# Mutations in a minibinder against the iron donor protein CyaY

Target, CyaY from Alphaproteobacteria: MKDNLKNIAQKTLDDFFSLIEENYEEFDVDFEEEVLKFEKDDQIYILSFHEPTSQIWLSSPISGAHHFELKDKNNSKSWFSTRDLKLNLYDLILNEINK

Starting binder, 94 residues: DEEEKEEVKKLAKKLIDKAFDFIEENNEDIEEDKVAHYIIVYIYKLLKKLAEKNGGDGDVKKLFKRLFFNFMEAVMDDDFQEFLKRKYRRRRRQ

Predicted complex (target, then binder):
């Protein structure tokens, strides 16, 4: 179970790396030691999978600190904030970087 | 472990003071609800410089990952967030 969550989180981070690198050329992207960082101007997003809690932890220059846990809804797995159940990881990041 | 977490917390408190020094030296007006994020960024930049001085290695990058997680755990505490905001406001007045 924990190995499966780690694999899913790794795929999520890999997908973000590819998404930003391929579609958001203004961002510098770095993914070393399992910590994904992408930076535009003086704004840097930092996120990584925290194994003890099985959560993705994000520090956003716009919205601050977030903890996301994997939720199974309608045969789809998505990462949702532990503090705001409507806040999806993908939507948060894309809404912030597209502004 | 708990002993390792305590050592990292002590290091983080010392780094908080240095992070505020760096923020003030760069003379940037940041919003107080972003203080925690900028502290993480300056910890990252500091460790990156240390890695460059020591030939660059994975040990420093692993240290950043550990400090990132421990600081992120601390900032989920509303009292700690308020502590950081109050400290930033006080330093700006001087």
């Amino acid at each position: 179970m924990k190995d499966n969550l780690k694999n899913i989180a790794q795929k999520t981070l890999d997908d973000f790396f590819s998404l930003i690198e391929e579609n958001y050329e203004e961002f510098d992207v770095d993914f070393e030691e399992e910590v994904l960082k992408f930076e535009k101007d003086d704004q840097i997003y930092i996120l990584s999978f925290h194994e003890p809690t099985s959560q993705i932890w994000l520090s956003s220059p716009i919205s601050g600190a977030h903890h996301f846990e994997l939720k199974d809804k309608n045969n789809s797995k998505s990462w949702f904030s532990t503090r705001d159940l409507k806040l999806n990881l993908y939507d948060l990041i894309l809404n912030e970087i597209n502004k | 472990d708990e002993e390792e977490k305590e050592e990292v917390k002590k290091l983080a408190k010392k780094l908080i003071d240095k992070a505020f020094d760096f923020i003030e030296e760069n003379n940037e007006d940041i919003e107080e609800d972003k203080v925690a994020h900028y502290i993480i960024v300056y910890i990252y930049k500091l460790l990156k410089k240390l890695a460059e001085k020591n030939g660059g290695d994975g040990d420093v990058k692993k240290l950043f990952k550990r400090l990132f997680f421990n600081f992120m755990e601390a900032v989920m505490d509303d009292d700690f967030q308020e502590f950081l905001k109050r400290k930033y406001r006080r330093r700006r007045r001087q």

The binder's second and third helices lie across a β-sheet of the target. This face includes hydrophobic Val35, Ile44, Ile46 and Trp57 and polar Ser48 and Ser59, bordered by Glu32, Glu33, the Ser60 to Gly64 loop and Arg83.

All structures and outcomes here are computational predictions, evaluated at the interface, rather than measurements. Mutations are always in the binder, and each design is compared with the reference, the best design up to that point.

## Design 1

Phe64 to Leu with Met72 to Lys is predicted to be deleterious. Leu64 loses the ring's packing on target Lys37 and Ile46. Lys72 trades packing on target Trp57, Leu58, Ser59 and Ala65 for a hydrogen bond to Ser48, and the binder shifts. Either loss of nonpolar contact could be responsible.

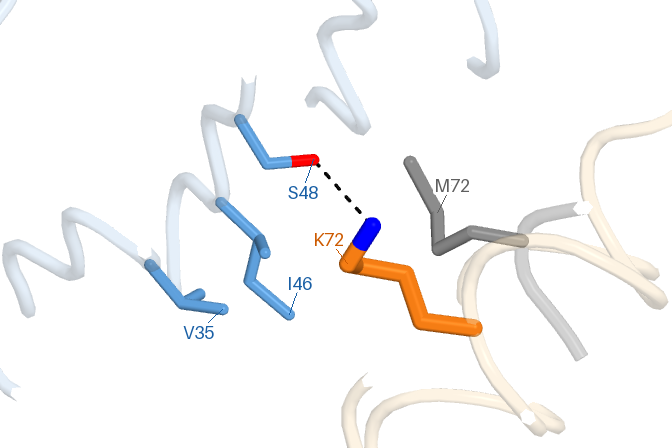
Met72 to Lys near target Val35, Ile46 and Ser48, with the old side chain in gray (overlaid on the new pose), the new in orange and target residues in blue. Only one of the repeated predictions is pictured each time, with dashes for its possible hydrogen bonds; the text counts only contacts that most of the models share.

## Design 2

With Asp33 to His, Met72 to Phe and Glu82 to Lys, predicted affinity increases. The binder repositions, and Phe72 covers target Ile46, Ser48, Trp57 and Ser59, a patch that plausibly suits a broad, flat ring. His33 only grazes the target loop and Lys82 makes no lasting contact, though neither can be ruled out as a contributor. This design becomes the reference.

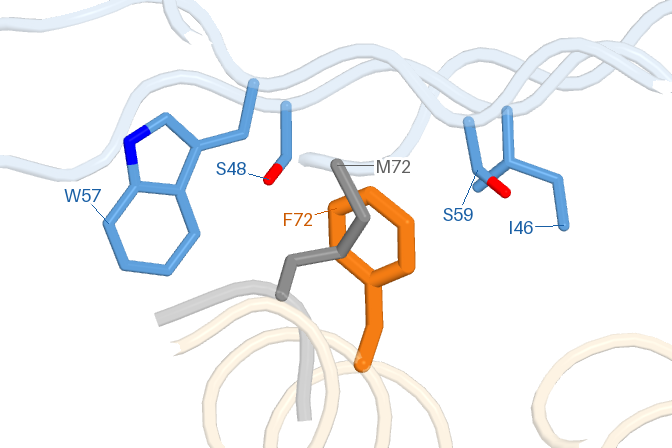
Met72 to Phe with target Ile46, Ser48, Trp57 and Ser59, the old binder overlaid on the new pose.

## Design 3

Tyr44 to Leu, Phe72 to Leu, Met76 to Phe and Gln81 to Phe together come out far behind in the prediction. No reliable pose emerges, so the new contacts are unknown. In the reference, Tyr44 rests on target Lys37 and Ile44, while Phe72 and Met76 share target Trp57 and Ser59. Reshaping them all at once may spoil the fit.

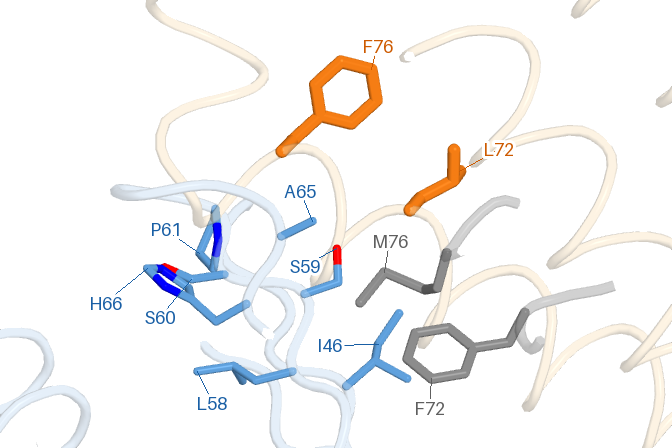
Met76 to Phe and Phe72 to Leu, overlaid on the reference pose, near target Ile46, Leu58, Ser59 and Ala65.

## Design 4

Glu2 to Met, Ile40 to Val and Gln81 to Trp give a poorer predicted binder. Position 2 makes no target contact, Val40 brushes target Ile46 and Ser59 as isoleucine did, and Trp81 only skims target Arg83. Binder Lys65 stops packing on target Glu33, but these small changes offer no clear explanation.

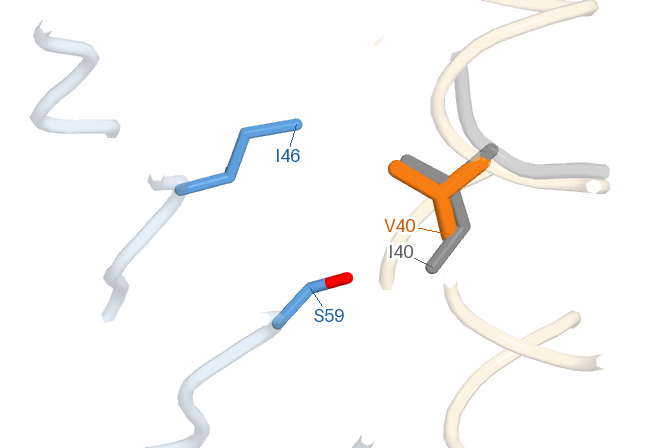
Ile40 to Val beside target Ile46 and Ser59.

## Design 5

Predicted affinity decreases sharply with Ile40 to Tyr, Arg66 to His and Asp78 to Gly. The larger Tyr40 packs on target Ile46 and Ser59, but the binder shifts and its Lys34 leaves target Ile62. The salt bridges from Arg66 to target Glu33 and from Asp78 to target Arg83 also disappear, and these losses may outweigh the added packing.

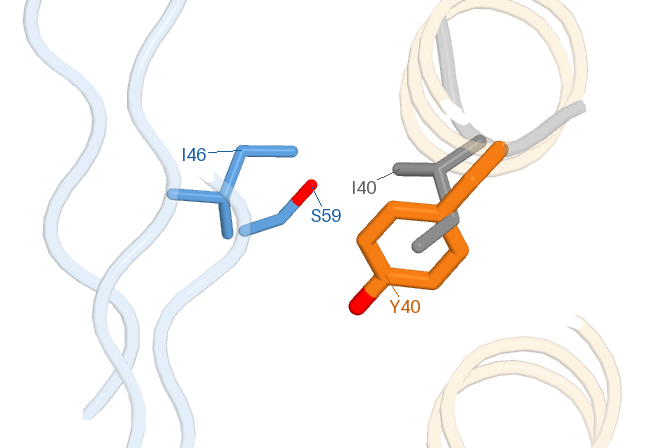
Ile40 to Tyr beside target Ile46 and Ser59.

## Design 6

Phe68 to Tyr, Phe69 to Met and Phe72 to Trp are predicted to be very harmful in combination. Tyr68 moves from target Ile46 to Val35, Met69 exchanges target Val35 for His50, and Trp72 reaches target Leu58 but leaves Ser48. Contacts are rearranged more than lost, so the extra bulk or polarity at 68 and 72 may fit the sheet poorly.

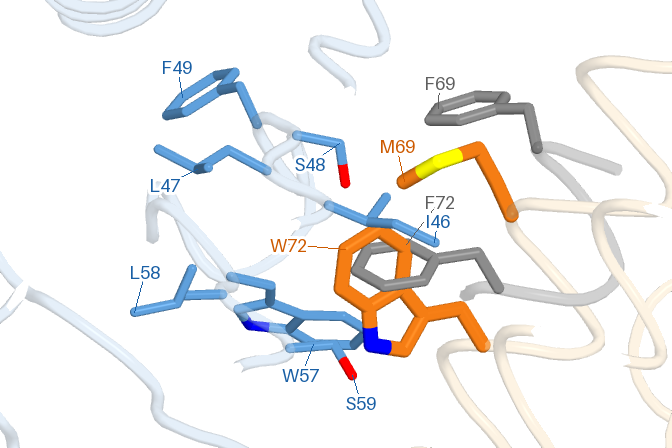
Phe72 to Trp and Phe69 to Met with target Ile46, Ser48, Trp57, Leu58 and Ser59.

## Design 7

Ile40 to Val, Phe72 to Gln, Met76 to Val and Asp78 to Thr yield a much poorer predicted binder. Gln72 hydrogen-bonds to target Ser48 and Ser59, and Val40 stays marginal. The short Val76 loses methionine's packing on target Trp57, Leu58, Ser59 and Ala65, along with the backbone hydrogen bond to His67. Thr78 cannot form the salt bridge with target Arg83. The pose shifts, perhaps because this end of the interface loses its hold.

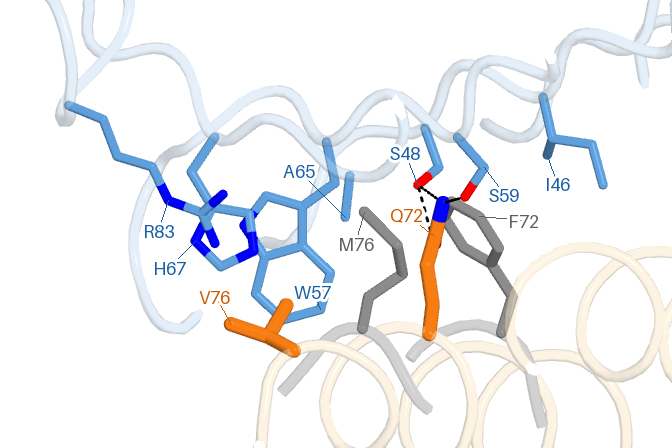
Phe72 to Gln and Met76 to Val with target Ser48, Trp57, Ser59, Ala65 and His67.

## Design 8

His37 to Phe with Lys65 to His is predicted to be strongly deleterious. Phe37 keeps the packing on target Ser60 and Pro61 and adds Ile44, but has no polar atom to hydrogen-bond with Ser59. His65 loses the salt bridge to target Glu32. Either lost polar interaction could contribute.

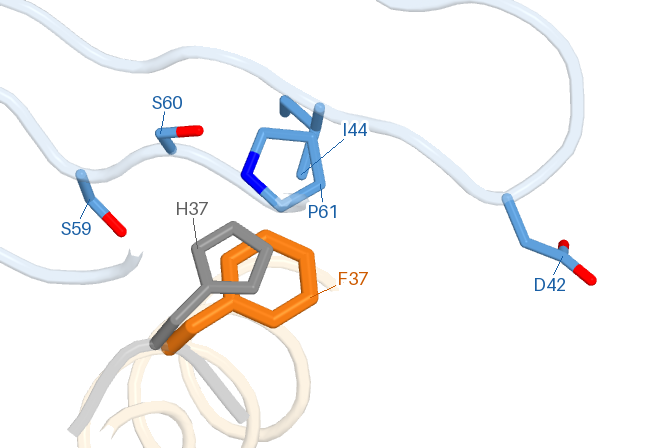
His37 to Phe near target Ile44, Ser59, Ser60 and Pro61.

## Design 9

Phe69 to Leu and Phe72 to Met leave the design far behind in the prediction. Leu69 only brushes target Val35 and Ser48, where the ring had packed, and Met72 retains just target Trp57. Binder Lys65 also loses its salt bridge to target Glu32. Removing both neighboring rings may leave the sheet too thinly covered.

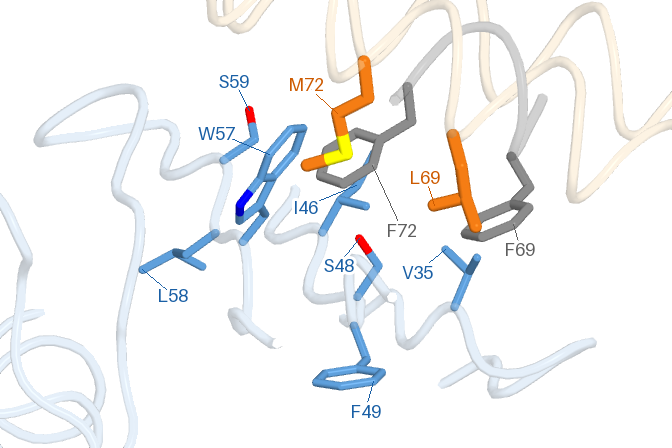
Phe72 to Met and Phe69 to Leu with target Val35, Ile46, Ser48 and Trp57.

## Design 10

Glu2 to Asp, Lys62 to Arg, Lys65 to Ala and Phe72 to Gln are together predicted to be neutral, and the reference is unchanged. Positions 2 and 62 still make little or no contact, and Ala65 gives up the salt bridge to target Glu32. Gln72 replaces the ring's packing with a hydrogen bond to target Ser48, while binder Ile40 settles onto target Ile46, possibly compensating. Neither that salt bridge nor the ring appears indispensable, which suggests that design 7 suffered from its other mutations.

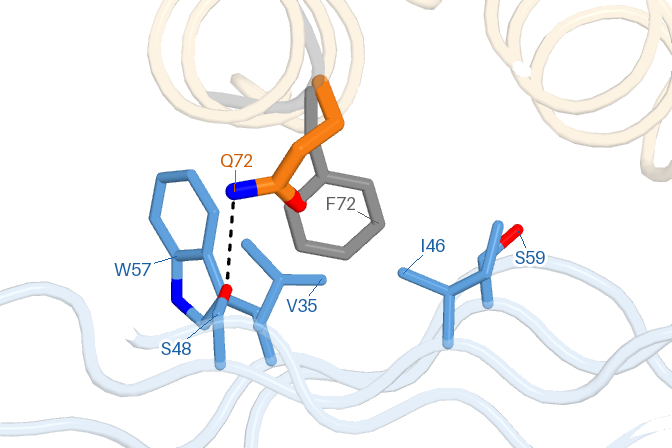
Phe72 to Gln near target Ile46, Ser48, Trp57 and Ser59.

## Design 11

With His37 to Ile and Lys65 to Arg, predicted affinity decreases. Arg65 forms a salt bridge with target Asp30 and a hydrogen bond to the Glu32 backbone. Ile37 packs on target Ser59, Gly64 and Ala65, but loses the hydrogen bond to Ser59 and the contact with Ser60 and Pro61. As in design 8, a nonpolar residue at 37 accompanies a setback, although position 65 changes in both.

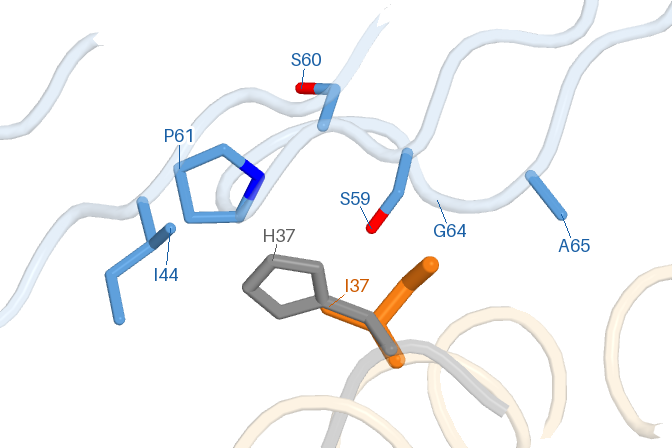
His37 to Ile near target Ser59, Ser60, Pro61, Gly64 and Ala65.

## Design 12

Tyr44 to Met with Lys48 to Met comes out ahead in the prediction. Met44 packs on target Lys37 and Ile44 as tyrosine did, and position 48 still has no lasting contact. Binder His37 gains a hydrogen bond to the target Ile44 backbone and packs on Ser59, so the flexible methionine may let the helix seat more closely. Both mutations enter the reference.

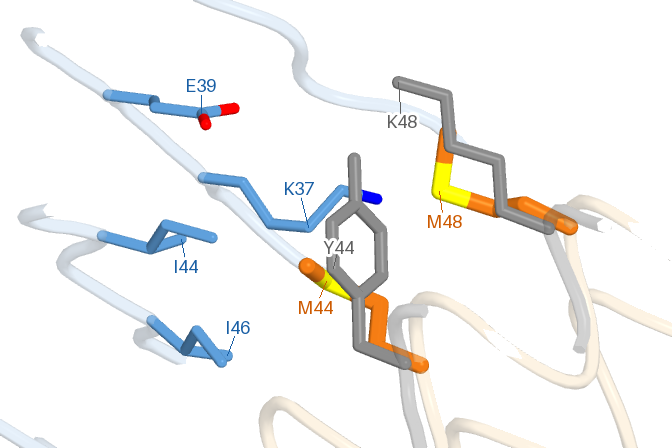
Tyr44 to Met and Lys48 to Met with target Lys37, Glu39, Ile44 and Ile46.

## Design 13

Met44 to Tyr, Lys65 to Leu and Asp78 to Glu are predicted to be harmful as a set. Tyr44 touches target Lys37 but no longer Ile44. Leu65 packs on target Glu32 and Glu33 without a salt bridge, while Glu78 preserves the one to target Arg83. Binder His37 and Met76 stop packing on target Ser59, and Phe72 leaves target Ser48, suggesting a looser central fit.

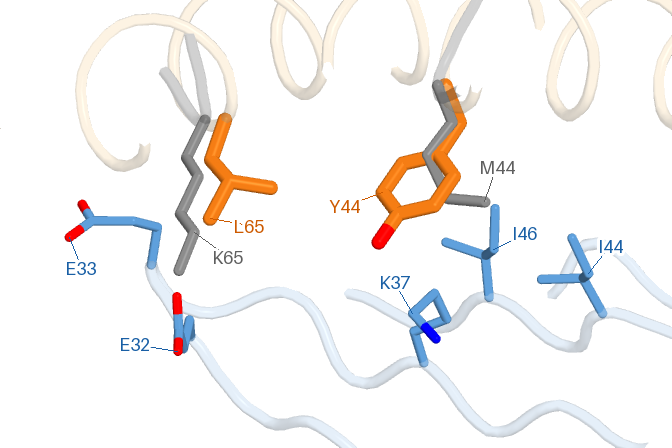
Lys65 to Leu and Met44 to Tyr with target Glu32, Glu33, Lys37 and Ile44.

## Design 14

Lys45 to Met with Phe68 to Met is a far poorer predicted binder. Its placement on the target is too uncertain for contacts to be assigned. In the reference, Lys45 only grazes target Ile44 whereas Phe68 packs on target Ile46, making loss of the ring the likelier, though unproven, cause.

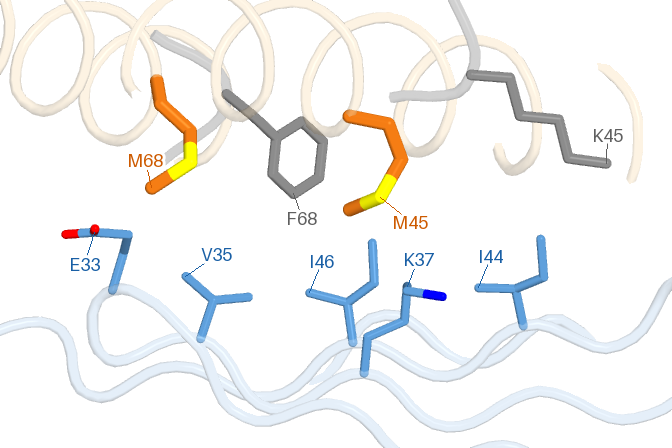
Phe68 to Met and Lys45 to Met near target Val35, Lys37, Ile44 and Ile46.

## Design 15

Lys45 to Leu, Phe69 to Glu and Glu73 to Pro cause a large drop in predicted affinity. Leu45 makes no lasting contact. Glu69 replaces packing on target Val35 and Ser48 with a negative charge near target Glu33. Pro73 contacts target Trp57 instead of His50, and binder Phe72 loses target Ser48 and Trp57. Charge repulsion and distortion of the helix by proline are both plausible causes.

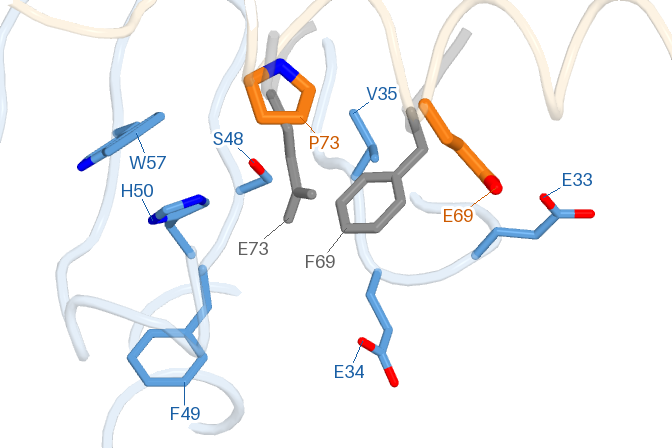
Phe69 to Glu and Glu73 to Pro with target Glu33, Val35, Ser48, His50 and Trp57.

## Design 16

Ile16 to Ala, Lys62 to Arg, Lys65 to Leu and Phe69 to Leu are predicted to be beneficial together. Position 16 makes no target contact, and Arg62 now packs on target Glu33. Leu65 trades its predecessor's salt bridge for packing along target Glu32, Glu33 and Val35, and Leu69 also rests on that valine. Each leucine appeared separately in a design that fell behind (13 and 9), so the gain may depend on their pairing around target Val35, with Phe72 retained. All four mutations are carried forward.

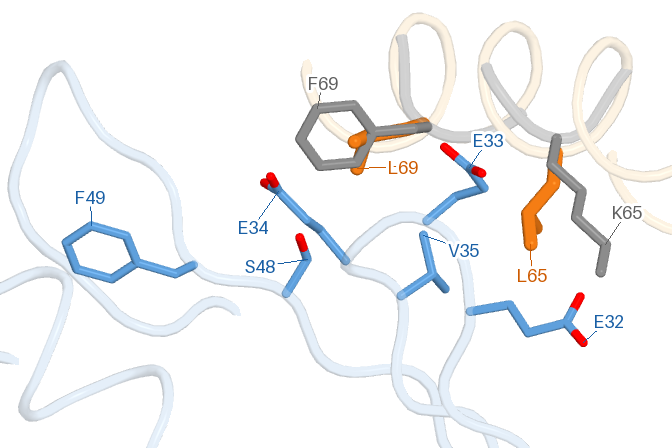
Lys65 to Leu and Phe69 to Leu with target Glu32, Glu33, Val35 and Ser48.

## Design 17

Met44 to Tyr with Lys61 to Arg is predicted to be harmless but brings no gain, so the reference stands. Tyr44 keeps target Lys37 and loses Ile44, while Arg61, where lysine had no lasting contact, forms salt bridges with target Asp30 and Glu32. The effects may cancel, or both may be small.

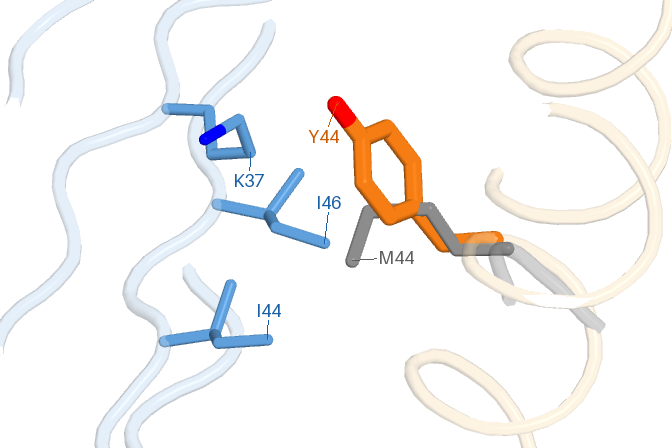
Met44 to Tyr near target Lys37, Ile44 and Ile46.

## The final design and what the target favors

The best design overall is design 16: DEEEKEEVKKLAKKLADKAFDFIEENNEDIEEHKVAHYIIVYIMKLLMKLAEKNGGDGDVKRLFLRLFLNFFEAVMDDDFQKFLKRKYRRRRRQ

It combines the mutations of designs 2, 12 and 16, is a far better predicted binder than the starting sequence, and has a confidently modelled interface.

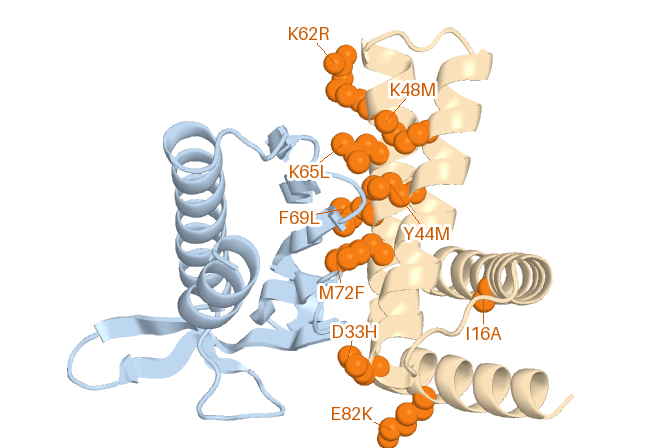
The final complex, with the target in pale blue, the binder in pale orange and side chains that differ from the start as orange spheres.

Because every design changes several residues, preferences at single positions remain inferences. The predictions favor a largely hydrophobic third helix against the sheet: Phe68 on target Ile46, Phe72 across target Ile46, Ser48, Trp57 and Ser59, and the long, flexible Met76 reaching from target Trp57 to Ala65. Glutamine at 72 is tolerated in one combination. Around target Val35, leucines at 65 and 69 are favored as a pair.

On the second helix, the predictions favor His37, which both packs on the target loop and hydrogen-bonds to Ser59, with Lys34 against target Ile62. Methionine at 44 covers target Lys37 and Ile44, though tyrosine can serve. At the edges, the favored design keeps complementary charges, with Arg66 facing target Glu33 and Asp78 facing target Arg83.

The predictions disfavor designs that replace Phe68 or Met76, make position 37 nonpolar, remove the rings at both 69 and 72, or give up the salt bridge at 78. They also argue against an acidic residue at 69, near target Glu33, and a proline within the third helix.